Interviewer: The target is a GIY-YIG nuclease family protein from Streptomyces.

Target sequence: MDDPHYYTISIHLEKMRRAGIPIDQAAADSATKLTHWEAERREQAQREREQVPIVAQANWRTPKPHVGLAVGIVYYVLRQGHIKIGTTVKPLQRFADLMPDAVLAAEPGGEQLERQRHREFKEYRSPTARGEYFQPRPALIKHIRTLRDTLGVPTYPFRSMLSAEESAALVSDLLDPPDF

Starting binder: MMTREEKKKKAREAFNWYIALLDALENAPEDVDEILVEANGEKAFLTIEEAEELLQEAYETYKKYIKLLDED

Structure prediction before any mutation:
């Protein structure tokens, strides 16, 4: 085999063998195609990296202490007329698992900020267990609007029992109620 | 001296990088060496270590401008 990617192709063939896939010409062709696709993605990524502005890289690249602090987001979601305030370092997985009616806002932070927000809005706590849910009262709604104005509307994907249109309508009713 | 709108823009730019880096790190396959991160109309192709360092930098920049907004 004269392919410059021979070693990588061999690794893919071994993975196929361990998965119970017969090693034949089709398996070899598949391993070769995958290997070349991966090489093309690396080359494309290299070209894109060469176009990154030097100033942006310099502004963001400094030595830092260990990143093991639980830095993530504090999130605000709508569930059955109440606002859950929680935290996660894995927002994509959390919103897939949580299945909220809508994601209202998010801000950078972890458990310390979550506790601060829970204290800040403790007067609005719902009588439900765990104390993670808050009534959508004026100060909390104002806080959420300020976050959205400052940081933008969150665009996190989430699983829901509601359609995207239904979720958007609930958010509009909550944050921009009609004037009578 | 920065206006309130300039401070908000800087806070949002830092936030956008923070979220993009956090999401890219969450999505990164176990054995990938580098990830592509895009925010604010810019692209960066980063090692995992570089992305983690920049995540912390974006967080610190975000906190800086949030603090300045609170002082207004």

Designer: All structures and binding changes here are computed predictions, not laboratory measurements.

Interviewer: Would you keep or drop a mutant with glutamine in place of Glu26, glutamate in place of Gln56 and tryptophan in place of Tyr62?

Designer: Drop it; predicted binding suffers badly, and the binder can't be placed reliably. In the parent sequence, Glu26 on the first helix lies against target Lys90, Pro91 and Leu92 and hydrogen-bonds to the backbone of Leu92 and Gln93. On the second helix, Tyr62 rests on target Pro108 and Leu151, while Gln56 has no stable contact. Losing the charge at 26 or enlarging the ring at 62 could be responsible, but the substitutions can't be separated.

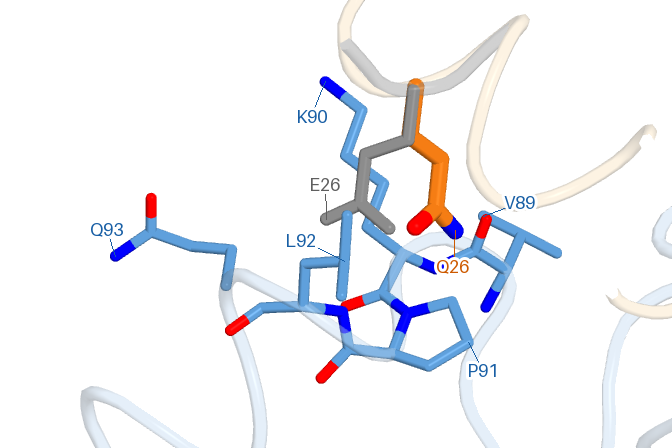
Glutamine in place of Glu26 near target Lys90, Pro91, Leu92 and Gln93, with the old side chain gray, the new one orange and the target blue. Only one of the repeated predictions is pictured each time, with dashes for its possible hydrogen bonds; a bond that most other predictions lack is treated as absent in the text.

Interviewer: Does tryptophan in place of Arg12 improve, impair or maintain binding?

Designer: It likely impairs it severely. Arg12, on the first helix, hydrogen-bonds to the backbone of target Asp149 and Thr150 and leans on Leu151. The mutant has no dependable pose, presumably because a rigid indole can't reproduce arginine's reach and multiple hydrogen-bond donors.

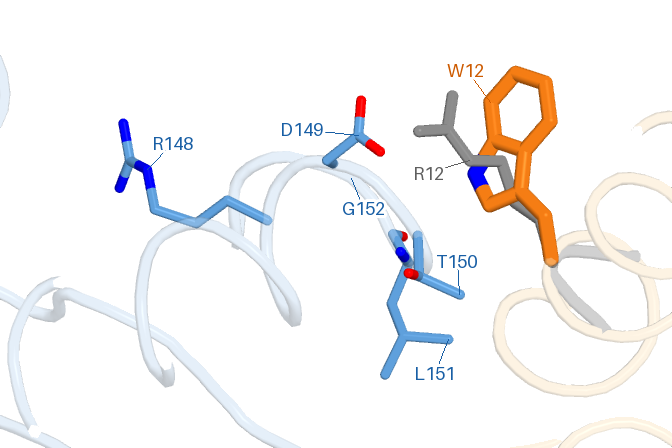
Tryptophan in place of Arg12, beside target Asp149, Thr150 and Leu151.

Interviewer: Evaluate phenylalanine in place of Leu55: better binder, worse or equivalent?

Designer: A better binder, by prediction, so it becomes the parent sequence. Leu55 on the second helix has no consistent contact, whereas phenylalanine meets target Leu69 and Val71. The larger ring probably bridges a gap to that hydrophobic patch. The pose also shifts: binder Arg12 gains a hydrogen bond to the target's Leu151 backbone, binder Tyr59 reaches target Gly109, and binder Asp23 eases away from target Leu92.

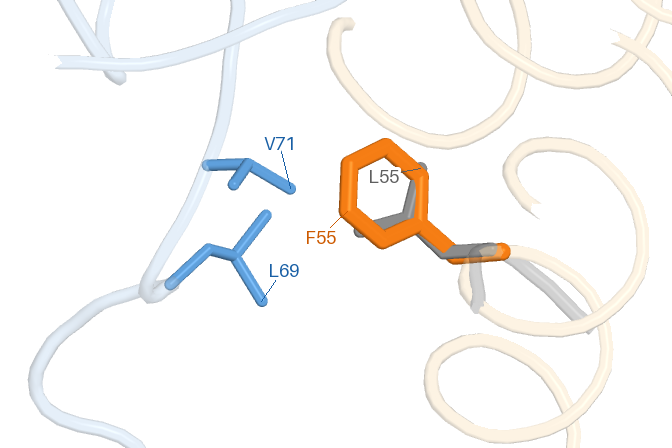
Phenylalanine in place of Leu55, with target Leu69 and Val71.

Interviewer: I only have budget for improvements. Does leucine in place of both Glu26 and Glu49 qualify?

Designer: It doesn't; predicted binding falls sharply, leaving no trustworthy pose. Glu49 on the second helix has no lasting contact, so I suspect position 26, where leucine can't accept hydrogen bonds from the target's Leu92 and Gln93 backbone. Neither substitution appears alone, though.

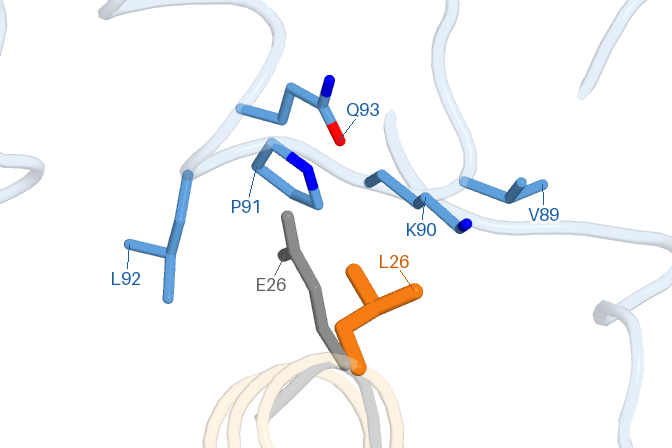
Leucine in place of Glu26, near target Lys90, Pro91, Leu92 and Gln93.

Interviewer: Would leucine in place of Arg12 hurt the binder's grip?

Designer: Yes, it is expected to weaken it greatly, and the binder's position becomes uncertain. The parent's arginine both touches target Leu151 and hydrogen-bonds to its backbone. Leucine could supply only the nonpolar contact. Together with the tryptophan result, this suggests that hydrophobic bulk can't replace arginine's polar tip.

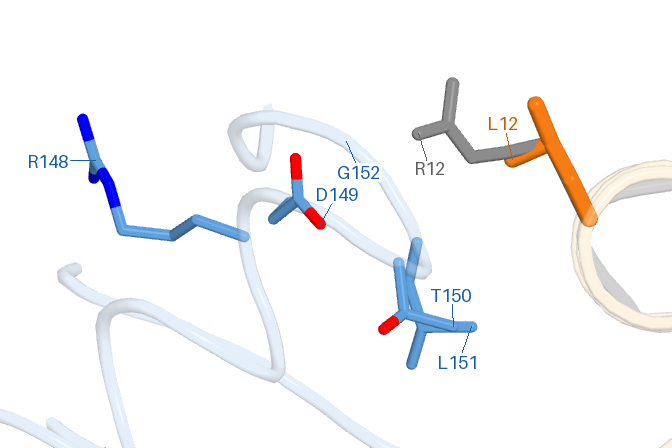
Leucine in place of Arg12, beside target Asp149, Thr150 and Leu151.

Interviewer: With arginine in place of Lys43 and glutamate in place of Tyr62, does the binder attach better?

Designer: No, it is predicted to attach far less well, with no credible pose. Lys43, on the second strand, lies against target Trp37, and arginine keeps its charge. The harsher change is at 62, where a carboxylate replaces a ring facing the target's nonpolar Pro108 and Leu151. That is the likelier cause, though this pair doesn't prove it.

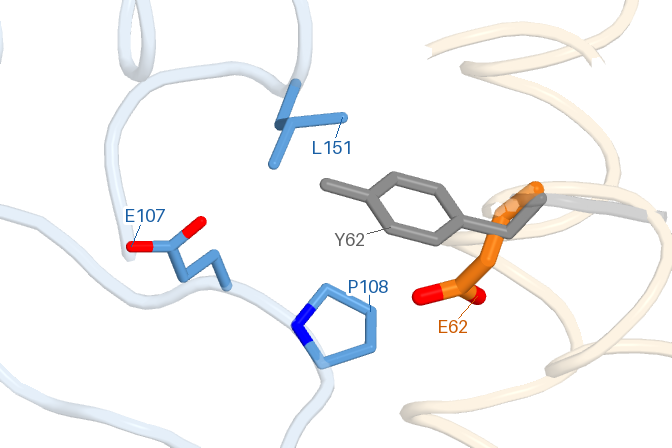
Glutamate in place of Tyr62, with target Glu107, Pro108 and Leu151.

Interviewer: Keep or drop arginine in place of Tyr62?

Designer: Drop it; modelled binding suffers heavily, and this time the substitution stands alone. Tyrosine's contact with target Pro108 and Leu151 gives way to no settled arrangement. That surface seems to favor a flat ring over a flexible, charged chain. Since the mutant containing tryptophan also fares badly, ring size may matter too.

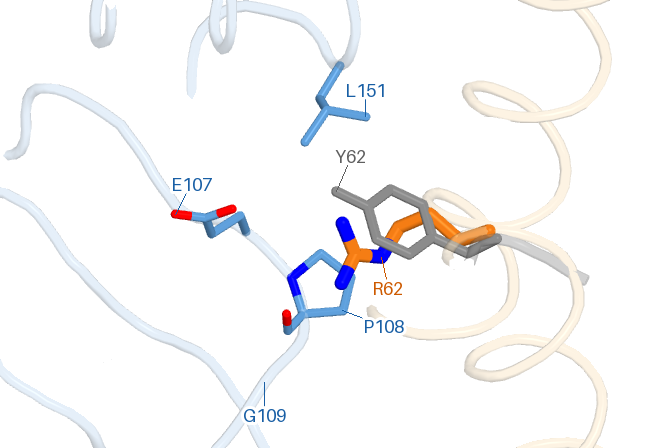
Arginine in place of Tyr62, with target Pro108, Gly109 and Leu151.

Interviewer: What is your estimate for aspartate in place of Glu52?

Designer: It likely impairs binding. Glu52 on the second helix only grazes target His66 and Leu69, and the shorter aspartate makes no persistent contact. As the pose moves, binder Phe55 loses target Leu69, Tyr59 loses target Gly109, and Arg12 loses its bond to the target's Leu151 backbone. Those indirect losses may matter more than the local one.

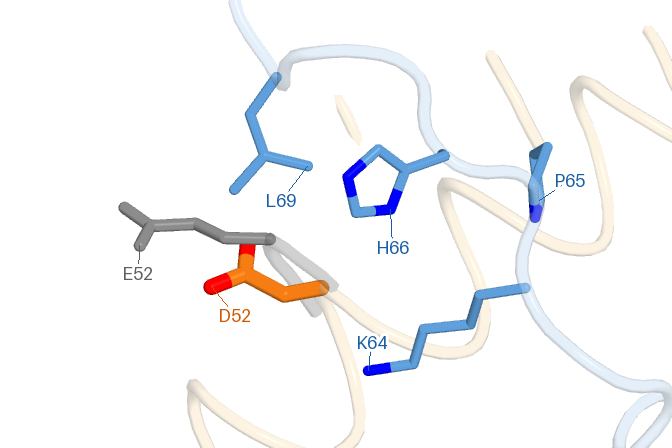
Aspartate in place of Glu52, near target Lys64, His66 and Leu69.

Interviewer: Asparagine in place of Lys8, with tryptophan in place of Leu22: better, worse or equivalent?

Designer: A much worse binder in the prediction, and its placement is unreliable. Both positions are on the first helix. Lys8 forms a salt bridge with target Asp149, which neutral asparagine can't do. Leu22 fits against target Gly72 and Pro91, where tryptophan may be too large. Either could account for the loss.

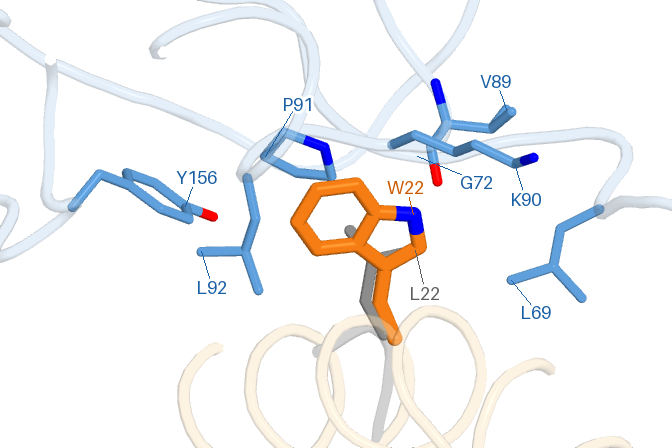
Tryptophan in place of Leu22, with target Gly72, Pro91 and Leu92.

Interviewer: Does tyrosine in place of Phe15, with aspartate in place of Glu49, earn a place in my budget?

Designer: It doesn't; computed binding is flat. On the first helix, tyrosine keeps phenylalanine's contacts with target Pro108 and Leu151. Asp49 gains a salt bridge to target Lys64 in a shifted pose, without net benefit, so the parent sequence stays.

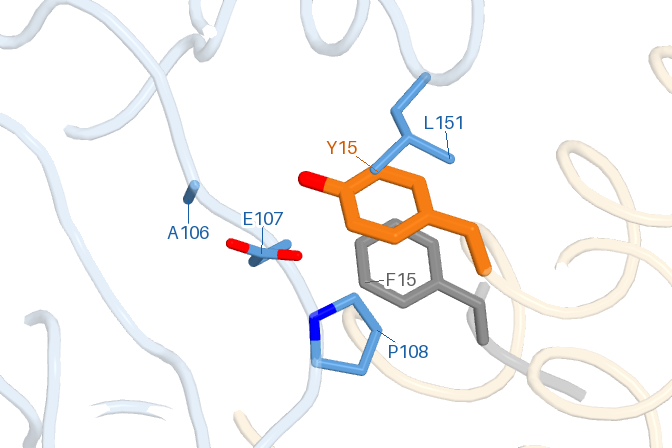
Tyrosine in place of Phe15, with target Pro108 and Leu151.

Interviewer: Would leucine in place of Asp23, with glutamine in place of Glu34, hurt the grip?

Designer: No, it is predicted to improve it, and both substitutions join the parent sequence. Asp23 on the first helix just brushes target Leu92, while leucine nestles against Pro91 and Leu92. On the first strand, Gln34 gives up glutamate's salt bridge to target Arg42 and has no regular contact. The pose shifts, costing binder Arg12 its bond to the target's Leu151 backbone and binder Tyr59 its contact with target Gly109. Matching a nonpolar side chain to a nonpolar patch plausibly outweighs those losses, although leucine's share isn't isolated.

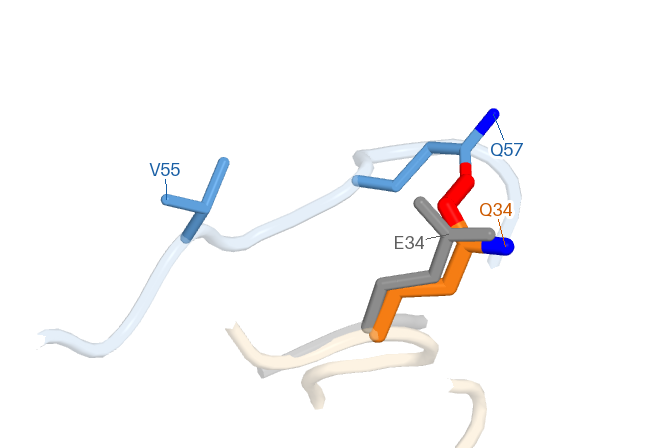
Glutamine in place of Glu34, with target Val55 and Gln57.

Interviewer: Does the binder attach better with leucine in place of Ala44?

Designer: No, about as before in the model, so alanine stays. The pose moves, but neither residue at this second-strand position engages the target consistently, so the extra bulk apparently has nothing to cover.

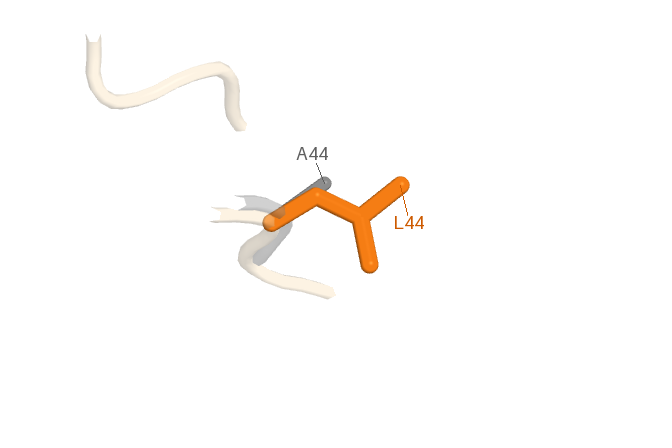
Leucine in place of Ala44, with no target residue close enough to draw.

Interviewer: Would you keep or drop tryptophan in place of Phe45?

Designer: Either way; predicted binding holds level, and phenylalanine remains. At this stage Phe45, also on the second strand, has no stable hold on the target, and tryptophan finds none despite a change of pose.

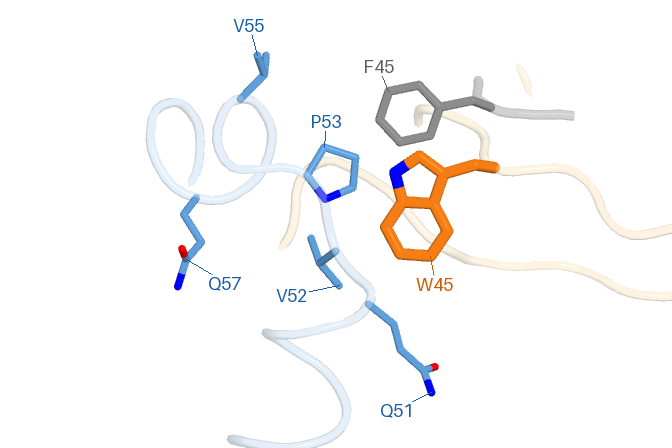
Tryptophan in place of Phe45, near target Gln51, Val52 and Pro53.

Interviewer: Estimate the effect of glutamate in place of Ala24, lysine in place of Glu52 and glutamate in place of Thr61.

Designer: Binding likely improves, and all three carry forward. Ala24 on the first helix has no regular partner, but glutamate forms a salt bridge with target Arg41. Lys52 settles against target Val67, which glutamate only skims; given aspartate's result, length may help there. Position 61, on the second helix, stays out of steady contact. In the shifted pose, the binder's Gln34 gains a backbone hydrogen bond with target Arg49, and its Leu36 meets target Gln44 and Glu48. The credit belongs to the set.

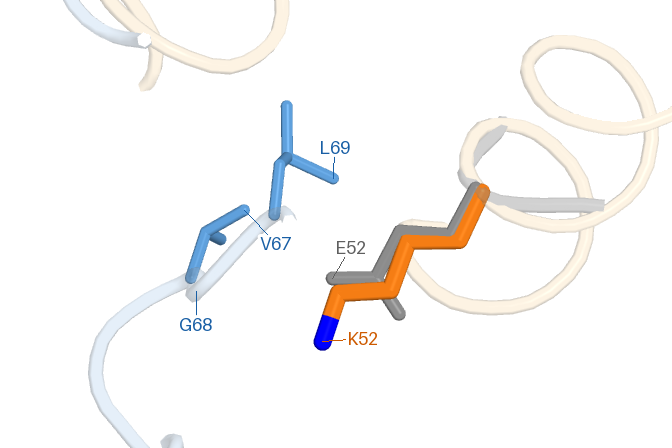
Lysine in place of Glu52, with target Val67, Gly68 and Leu69.

Interviewer: Alanine in place of Asn27: better, worse or equivalent?

Designer: Equivalent, as computed, so asparagine stays. Asn27 on the first helix rests against target Trp37 and Glu38, whereas alanine only brushes target Leu92. The pose shifts, and binder Glu24, Gln34 and Leu36 lose their respective links to target Arg41, Arg49 and Gln44. The contacts don't explain why this costs so little, but they caution against treating those links as essential.

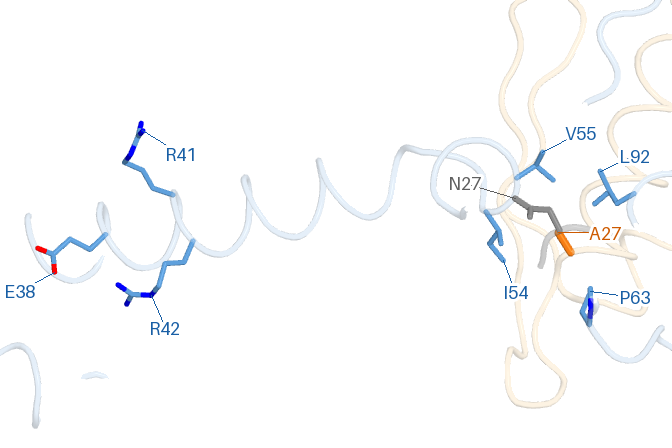
Alanine in place of Asn27, with target Glu38, Arg41 and Leu92.

Interviewer: Which design comes out best?

Designer: The one carrying Leu23, Glu24, Gln34, Lys52, Phe55 and Glu61. It is predicted to bind far better than the starting design, with a confidently modelled interface.

Final binder: MMTREEKKKKAREAFNWYIALLLELENAPEDVDQILVEANGEKAFLTIEEAKELFQEAYEEYKKYIKLLDED

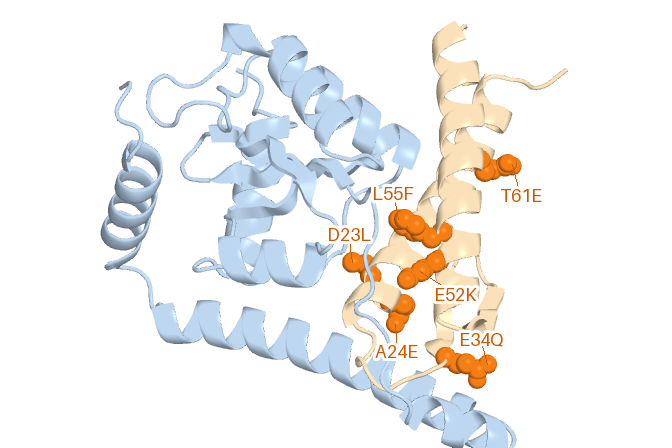
The final complex, with the target pale blue, the binder pale orange and side chains that differ from the start as orange spheres.

Interviewer: What does this target want from a binder?

Designer: The predictions favor nonpolar coverage held between polar anchors. Aromatic rings at binder positions 15, 18, 59 and 62 surround target Pro108, phenylalanine at 55 reaches target Leu69, and leucines at 22 and 23 cover the region around target Pro91. Arg12 bonds to the target backbone at Asp149 and Thr150, and Glu26 at Leu92 and Gln93, while Lys8 pairs with target Asp149.

Single substitutions give the firmest support to Arg12, Phe55 and Tyr62. The case for Lys8, Leu22, Leu23, Glu24, Glu26 and Lys52 rests on combined changes. The predictions argue against hydrophobic replacements at 12, charge at 62 and short aspartate at 52, and show no reward for extra bulk at 44 or 45.